# Fitting a minibinder to a Myxococcota zinc/iron-chelating domain protein

A loop phenylalanine offers its aromatic ring at one side of our target site, on a zinc/iron-chelating domain-containing protein from Myxococcota.

Target sequence: MTLPVLDERIEARARSTREAHPWWPCANGCDLCCRSLPRLPEMTAAEWERLRDAIDALPADVREAIRTRTDEAPFAGPLTCPMLDRERGSCLVYEARPIVCRTYGFYAERDAGLHCNQVTLAVEDNDRDGTVVWGNGETIADDMKPFGEVISLRTWMNR

Starting binder, 86 residues: MESEAFKKFKKEAKEILEEILKKTDDSEIKSAIEFIKMALENGNYPMAYSMKDLLEILEEVIERAEDDEELKKLVKKAYELFKENQ

Co-folded model of the target and the binder:
């Protein structure tokens, strides 16, 4: 299992959900979860390597803003993701997003939903017959095991 | 629809969290406790939180309490209550 292969599987799951349910609220351009994180994201070493390379390709002033926002973030939310372009409402590193940012809104685990309240409300309003198929978050966690140590964004950026 | 057990949990959690707020002047700890209260009251709007997120925040509060054994004891009580409702 590699990150690009996992990305393709997740995108296929997300596309299937959006195609089956035209009312689905999660799409490129939505920034609600990015603006209300409970904590800074954690990611594996493989995800960090990809994200770091994407951050390094950004203009210097943008890179410095991301670092400052990461350093200044509180340990508890609500907090805005350091990589959000706050004016445009888009992720500055969209194609390098950690797996959690790709699964959120489309996956579930046994004991916890992996989606925001807007998805919950949309499903309640539109899917009375229970036809939504959720991705398996436990399978994702298993697939990520070879990707290395799980550390916070703040710690990764200070190494 | 919330169960009666979950309503009882929320009431007990709120009481402990309010007691913690009275026992500290640390602004970062206060902000963290207020976030947990908001999350319990409002659910995951617009962001879904998990019980894991709340437990990790409480662990950080315990660490930041340092030598304040009364505060630590109270935060640990909240932690155990939340853990039992995971």
């Amino acid at each position: 299992m590699t990150l690009p292969v996992l990305d393709e599987r997740i995108e296929a799951r997300a596309r299937s959900t959006r195609e089956a349910h035209p009312w689905w609220p999660c799409a490129n351009g939505c920034d609600l979860c990015c603006r209300s994180l409970p904590r800074l994201p954690e990611m594996t070493a493989a995800e960090w390597e990809r994200l770091r390379d994407a951050i390094d390709a950004l203009p210097a002033d943008v890179r410095e803003a991301i670092r400052t926002r990461t350093d200044e973030a509180p340990f508890a939310g609500p907090l805005t993701c350091p990589m959000l372009d706050r004016e445009r409402g888009s992720c500055l590193v969209y194609e390098a997003r950690p797996i959690v940012c790709r699964t959120y809104g489309f996956y579930a685990e046994r004991d916890a939903g992996l989606h925001c309240n807007q998805v919950t409300l949309a499903v309640e309003d539109n899917d009375r017959d229970g036809t939504v198929v959720w991705g398996n978050g436990e399978t994702i966690a298993d697939d990520m095991k070879p990707f290395g140590e799980v550390i916070s964004l703040r710690t990764w950026m200070n190494r | 629809m919330e169960s009666e057990a979950f309503k009882k949990f929320k009431k007990e959690a709120k009481e402990i969290l309010e007691e913690i707020l009275k026992k500290t002047d640390d602004s970062e700890i206060k902000s963290a406790i207020e976030f947990i209260k908001m999350a319990l009251e409002n659910g995951n709007y617009p962001m879904a939180y998990s019980m894991k997120d709340l437990l990790e925040i409480l662990e950080e509060v315990i660490e930041r309490a340092e030598d304040d054994e009364e505060l630590k004891k109270l935060v640990k009580k909240a932690y155990e209550l939340f853990k039992e409702n995971q």

The binder's second and third helices surround that ring, target Phe75, and also meet target Pro38 and Arg39. The loop between these helices reaches target Ser36 and Tyr104.

All structures and binding outcomes here are computed, not measured in a laboratory. Each candidate is made from, and compared with, the best design so far, called the parent.

## Y45L/E56A/V61A

Would the binder bind better or worse after Y45L/E56A/V61A?

Prediction: Neither, it should be similar, so the parent stays. Binder Leu45 only grazes target Asn117, where tyrosine packed. Binder Ala56 gives up a salt bridge to target Arg39 but removes a negative charge near target Glu42. Binder Ala61 still meets target Phe75, now joined by binder Glu28. Gains and losses may cancel.

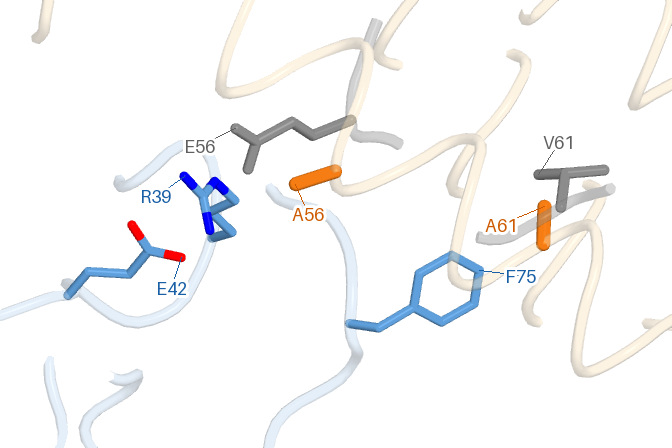
E56A and V61A beside target Arg39, Glu42 and Phe75, with old side chains gray, new ones orange and target residues blue. The close-ups each come from a single predicted structure, whose polar contacts are dashed; the text goes by what most predictions agree on, which may be fewer bonds.

## I57E

Does I57E make the binder bind the target better?

Prediction: No, it binds far worse. Binder Ile57, in helix 3, rests against target Arg39, Phe75 and Ala76. With glutamate, the binder cannot be placed reliably, probably because burying a charge in this largely nonpolar spot is costly.

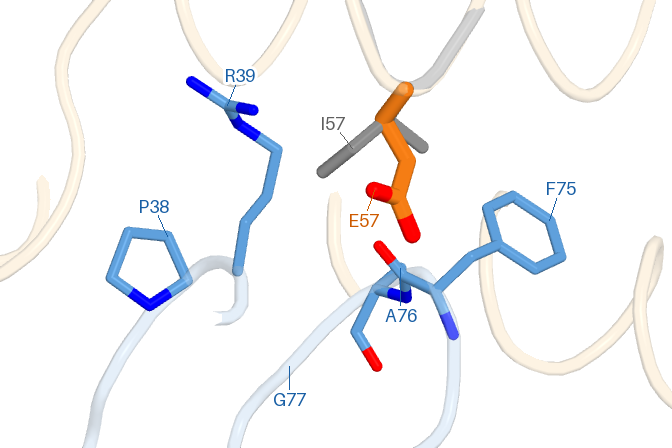
I57E laid onto the parent's pose, near target Arg39, Phe75 and Ala76.

## V61A

Is V61A alone better, worse or a tie?

Prediction: Better, and it becomes the parent. Alanine keeps valine's contact with target Phe75. Binder Glu28 now reaches that ring too, and binder Tyr49 hydrogen-bonds to the backbone of target Ser36. A smaller side chain on helix 3 may let the binder settle more snugly.

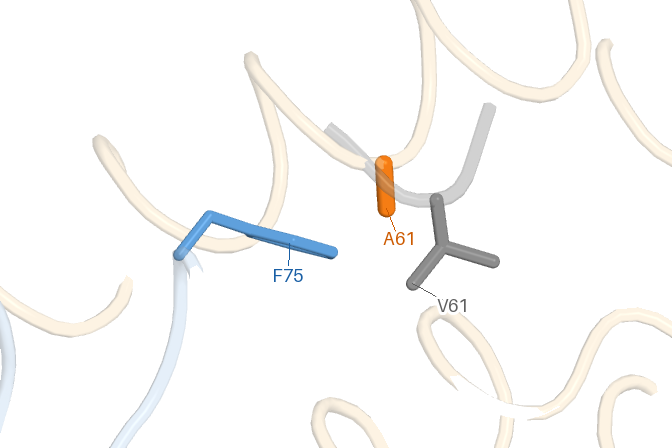
V61A beside target Phe75.

## P46Q

Would P46Q strengthen or weaken binding?

Prediction: Weaken it, apparently. The parent's loop residue Pro46 has no steady target contact, and glutamine only brushes target Ser36 and Asn117. Meanwhile, binder Tyr49 loses its hold on target Ser36 and Pro38. Proline's rigidity may help position the loop.

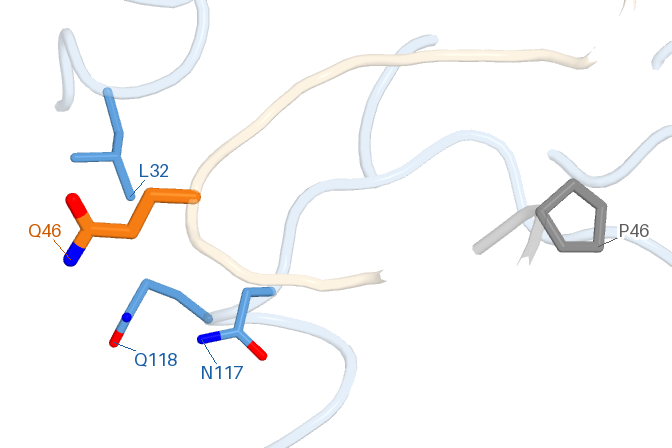
P46Q, with the parent laid onto the new pose, near target Leu32, Asn117 and Gln118.

## A48Q/E56A/N85F

Does A48Q/E56A/N85F improve binding?

Prediction: Yes, binding goes up, and all three changes pass into the new parent. In the binder's loop, Gln48 keeps the backbone hydrogen bond to target Tyr104 and adds a hydrogen bond to target Ser36. Binder Ala56 still lies against target Arg39, without glutamate's charge near target Glu42. Binder position 85, in helix 4, makes no lasting contact before or after. The first two changes offer plausible explanations, but neither is tested alone.

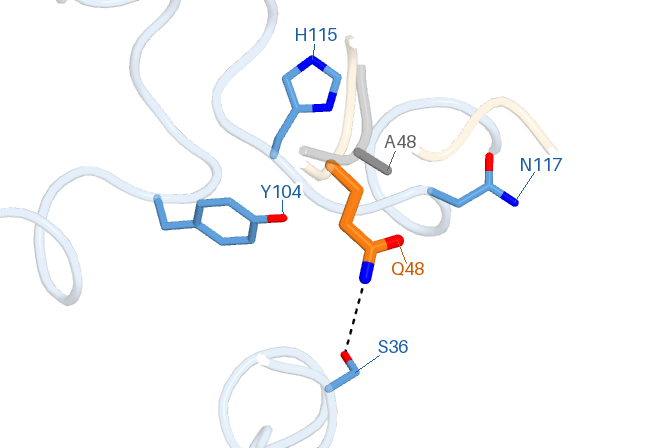
A48Q among target Ser36, Tyr104, His115 and Asn117.

## Q48E/K52R/E60L

Which tag fits Q48E/K52R/E60L: better, worse or tie?

Prediction: Worse. Binder Glu48 keeps the backbone bond to target Tyr104 but loses the bond to target Ser36. In helix 3, binder Arg52 trades lysine's salt bridge with target Glu42 for one with target Glu109, while binder Leu60 touches target Phus75's ring as glutamate did. Losing glutamine's hydrogen-bond donor may matter, though any of these changes could contribute.

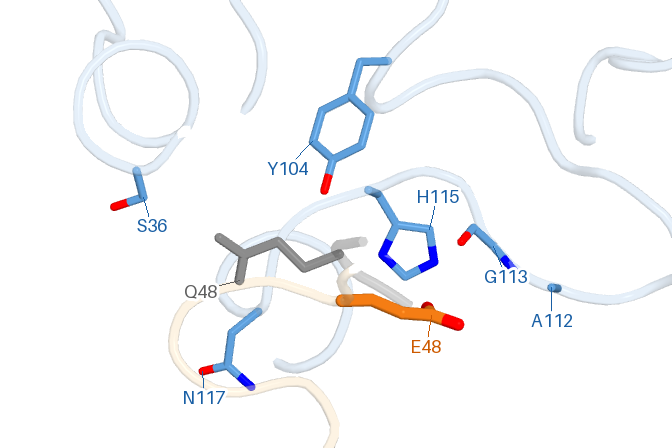
Q48E near target Ser36, Tyr104 and His115.

## N42M

Would the binder bind better or worse with N42M?

Prediction: Worse, it seems. Neither side chain at this helix 2 position steadily touches the target, so direct contacts do not explain the result. The effect may pass through the binder's loop, which gains contact with target Gly113 and Cys116 while binder Gln48 loses its bond to target Ser36.

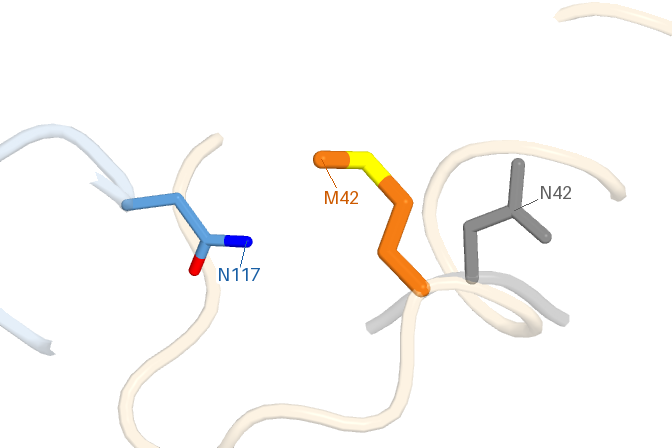
N42M with target Asn117.

## F35M/Y49P/K52L

Does F35M/Y49P/K52L give tighter binding?

Prediction: No, it binds far worse, and the pose shifts. Binder Met35, in helix 2, keeps target Pro38 and Gly77 but loses target Pro78. Binder Pro49 lacks tyrosine's hydrogen bond to the target Ser36 backbone, and binder Leu52 forfeits the salt bridge to target Glu42. Binder Gln48's bond to target Ser36 also goes. These losses probably add up.

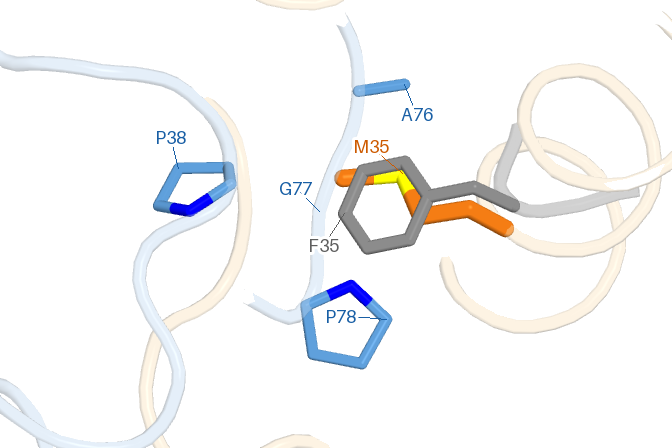
F35M beside target Pro38, Gly77 and Pro78.

## D26S

How would you tag D26S: better, worse or tie?

Prediction: Tie, so the parent is kept. This binder loop position has no stable target contact as aspartate or serine. Binder Glu28 slips off target Phe75, suggesting that this particular contact is dispensable.

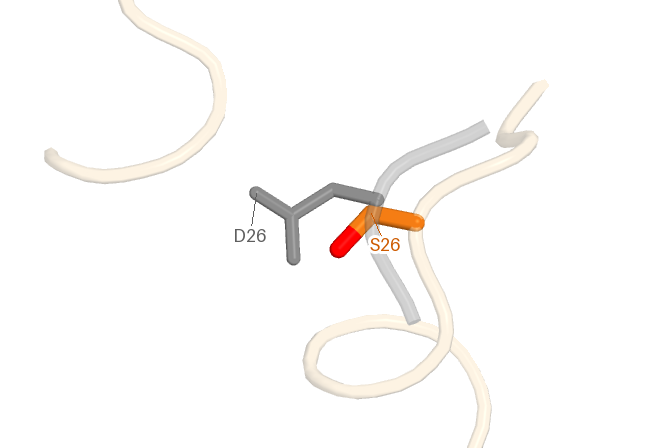
D26S, with no target residue close enough to draw.

## F85Y

Would binding rise or fall after F85Y?

Prediction: Neither, it should stay similar, and binder Phe85 remains. Neither ring engages the target from helix 4, so the added hydroxyl presumably has little to offer the interface.

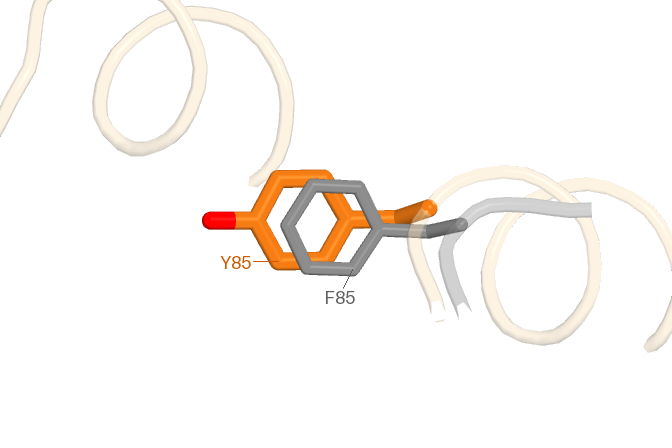
F85Y, with no target residue near enough to show.

## P46Y/D53Q/I57W

Does P46Y/D53Q/I57W help the binder hold the target?

Prediction: No, binding is far worse, and no dependable pose emerges. In the parent, Pro46 skims target Ala112 and Gly113, binder Asp53 pairs with target Arg39, and binder Ile57 fits against target Phe75 and Ala76. A looser loop, a lost charge pair and an oversized tryptophan are all possible causes.

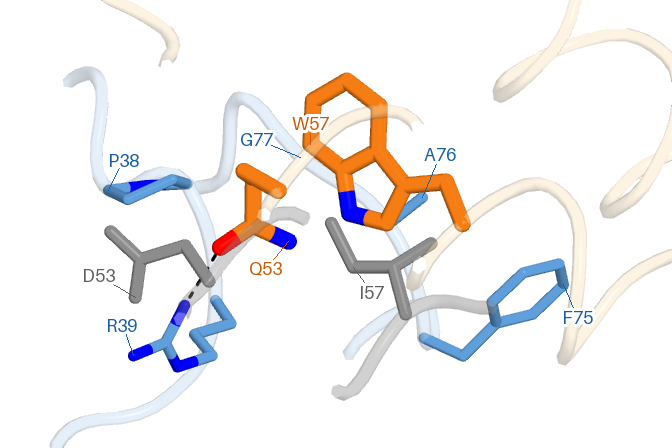
I57W and D53Q near target Pro38, Arg39, Phe75 and Ala76.

## F35M

Is F35M by itself better, worse or a tie?

Prediction: Worse. Binder Phe35 spans target Pro38, Gly77 and Pro78, and methionine again misses the last of these. A new hydrogen bond from binder Tyr49 to target Ser36 does not make up the difference. Aromatic faces stack well on proline rings, and a flexible chain probably covers this patch less well.

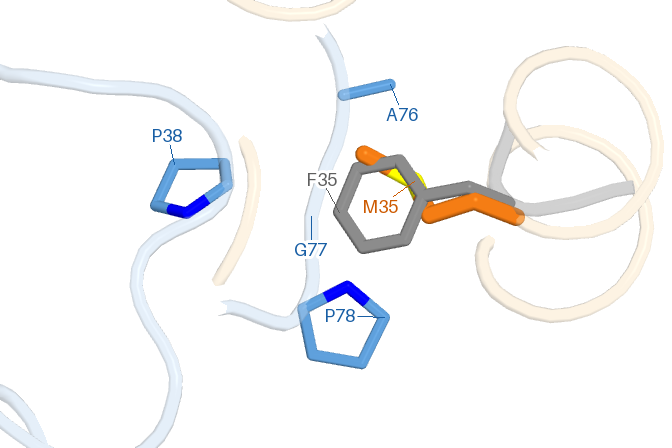
F35M with target Pro38, Ala76, Gly77 and Pro78.

## Q48N/D53F/A61V

Would the binder fare better or worse after Q48N/D53F/A61V?

Prediction: Worse, with a shifted pose. The shorter binder Asn48 loses target Ser36, keeps target Tyr104 and bonds to the backbone of target Gly113 and His115. Binder Phe53 still meets target Pro38 but cannot form the salt bridge to target Arg39. Binder Val61 touches target Phe75, while binder Glu28 and Ile57 leave it. The new hydrogen bonds apparently fail to offset these losses.

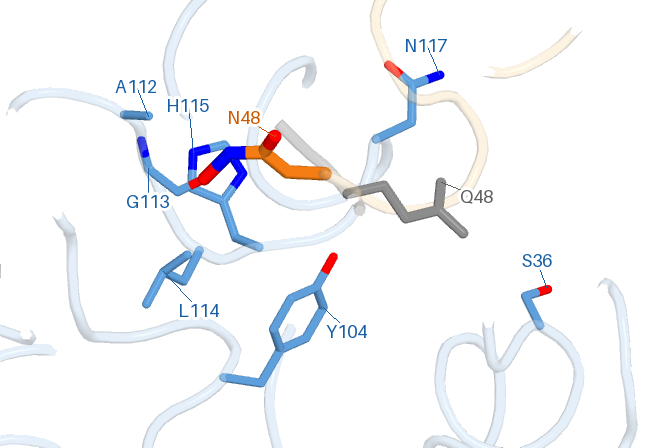
Q48N among target Ser36, Tyr104, Gly113 and His115.

## E28N/F35W/D53L

Does E28N/F35W/D53L make binding stronger?

Prediction: No, it is far weaker. Binder Asn28 and Trp35 keep their predecessors' partners, but binder Leu53 loses target Pro38 and Arg39. The binder shifts, breaking its Gln48 from target Ser36, its Ala56 from target Arg39 and its Ile57 from target Phe75. The missing salt bridge and tryptophan's bulk are both suspects.

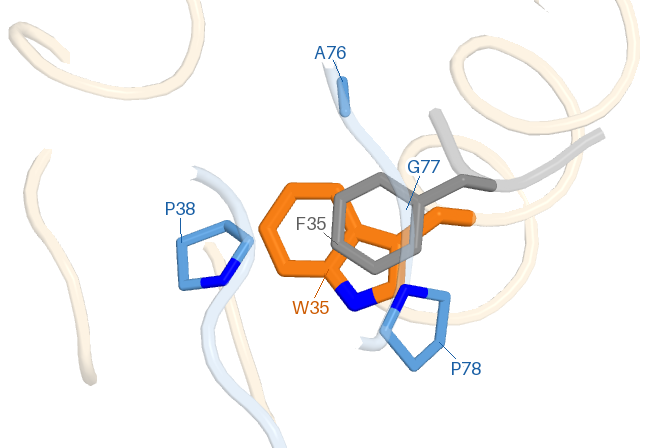
F35W beside target Pro38, Gly77 and Pro78.

## R64M

Which describes R64M: better, worse or tie?

Prediction: Worse. Methionine at this helix 3 position touches target Phe75 as arginine did, but binder Glu28 leaves that ring and binder Gln48 loses its bond to target Ser36. Arginine may supply a cation–π attraction to the ring that methionine cannot.

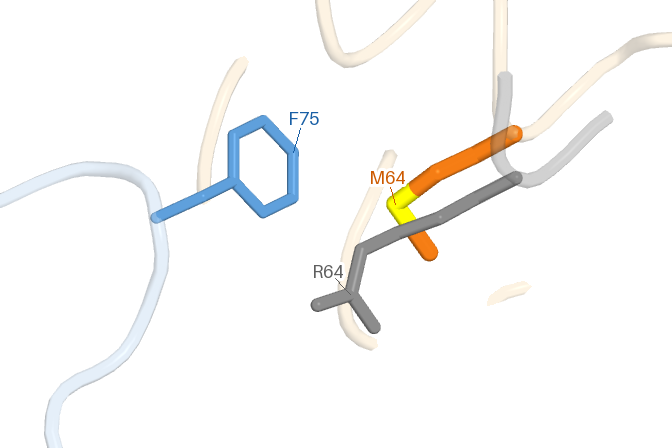
R64M beside target Phe75.

## A48Q/E56A/V61A/N85F and what the target wants

The best design overall carries A48Q/E56A/V61A/N85F. It is predicted to bind far better than the start, with a confidently modelled interface.

Final sequence: MESEAFKKFKKEAKEILEEILKKTDDSEIKSAIEFIKMALENGNYPMQYSMKDLLAILEEAIERAEDDEELKKLVKKAYELFKEFQ

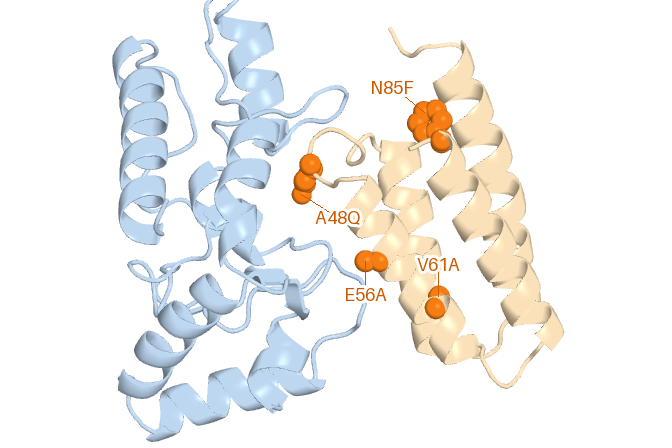
The final complex, with the target pale blue, the binder pale orange and side chains that differ from the start as orange spheres.

Around target Phe75, the predictions favor a close-fitting cradle: hydrophobic binder Ile57, small Ala61 and long, charged Arg64, with binder Ala32 and Glu60 alongside. Across target Pro38, Gly77 and Pro78, they favor the flat ring of binder Phe35.

In the binder's loop, they favor rigid Pro46 and hydrogen bonds from Gln48 and Tyr49 to target Ser36, while the loop's backbone engages target Tyr104 and His115. Binder Asp53 and Lys52 complement the charges of target Arg39 and Glu42, with neutral binder Ala56 nearby. The evidence for binder positions 48, 49, 52, 53 and 56 comes only from combined changes.

The predictions argue against a negative charge at binder position 57, methionine at 35, 42 or 64, and probably any loss of the acid at 53. Binder positions 26 and 85 tolerate the swaps tried, but Asn42 and Pro46 suggest that a residue can matter with little direct contact.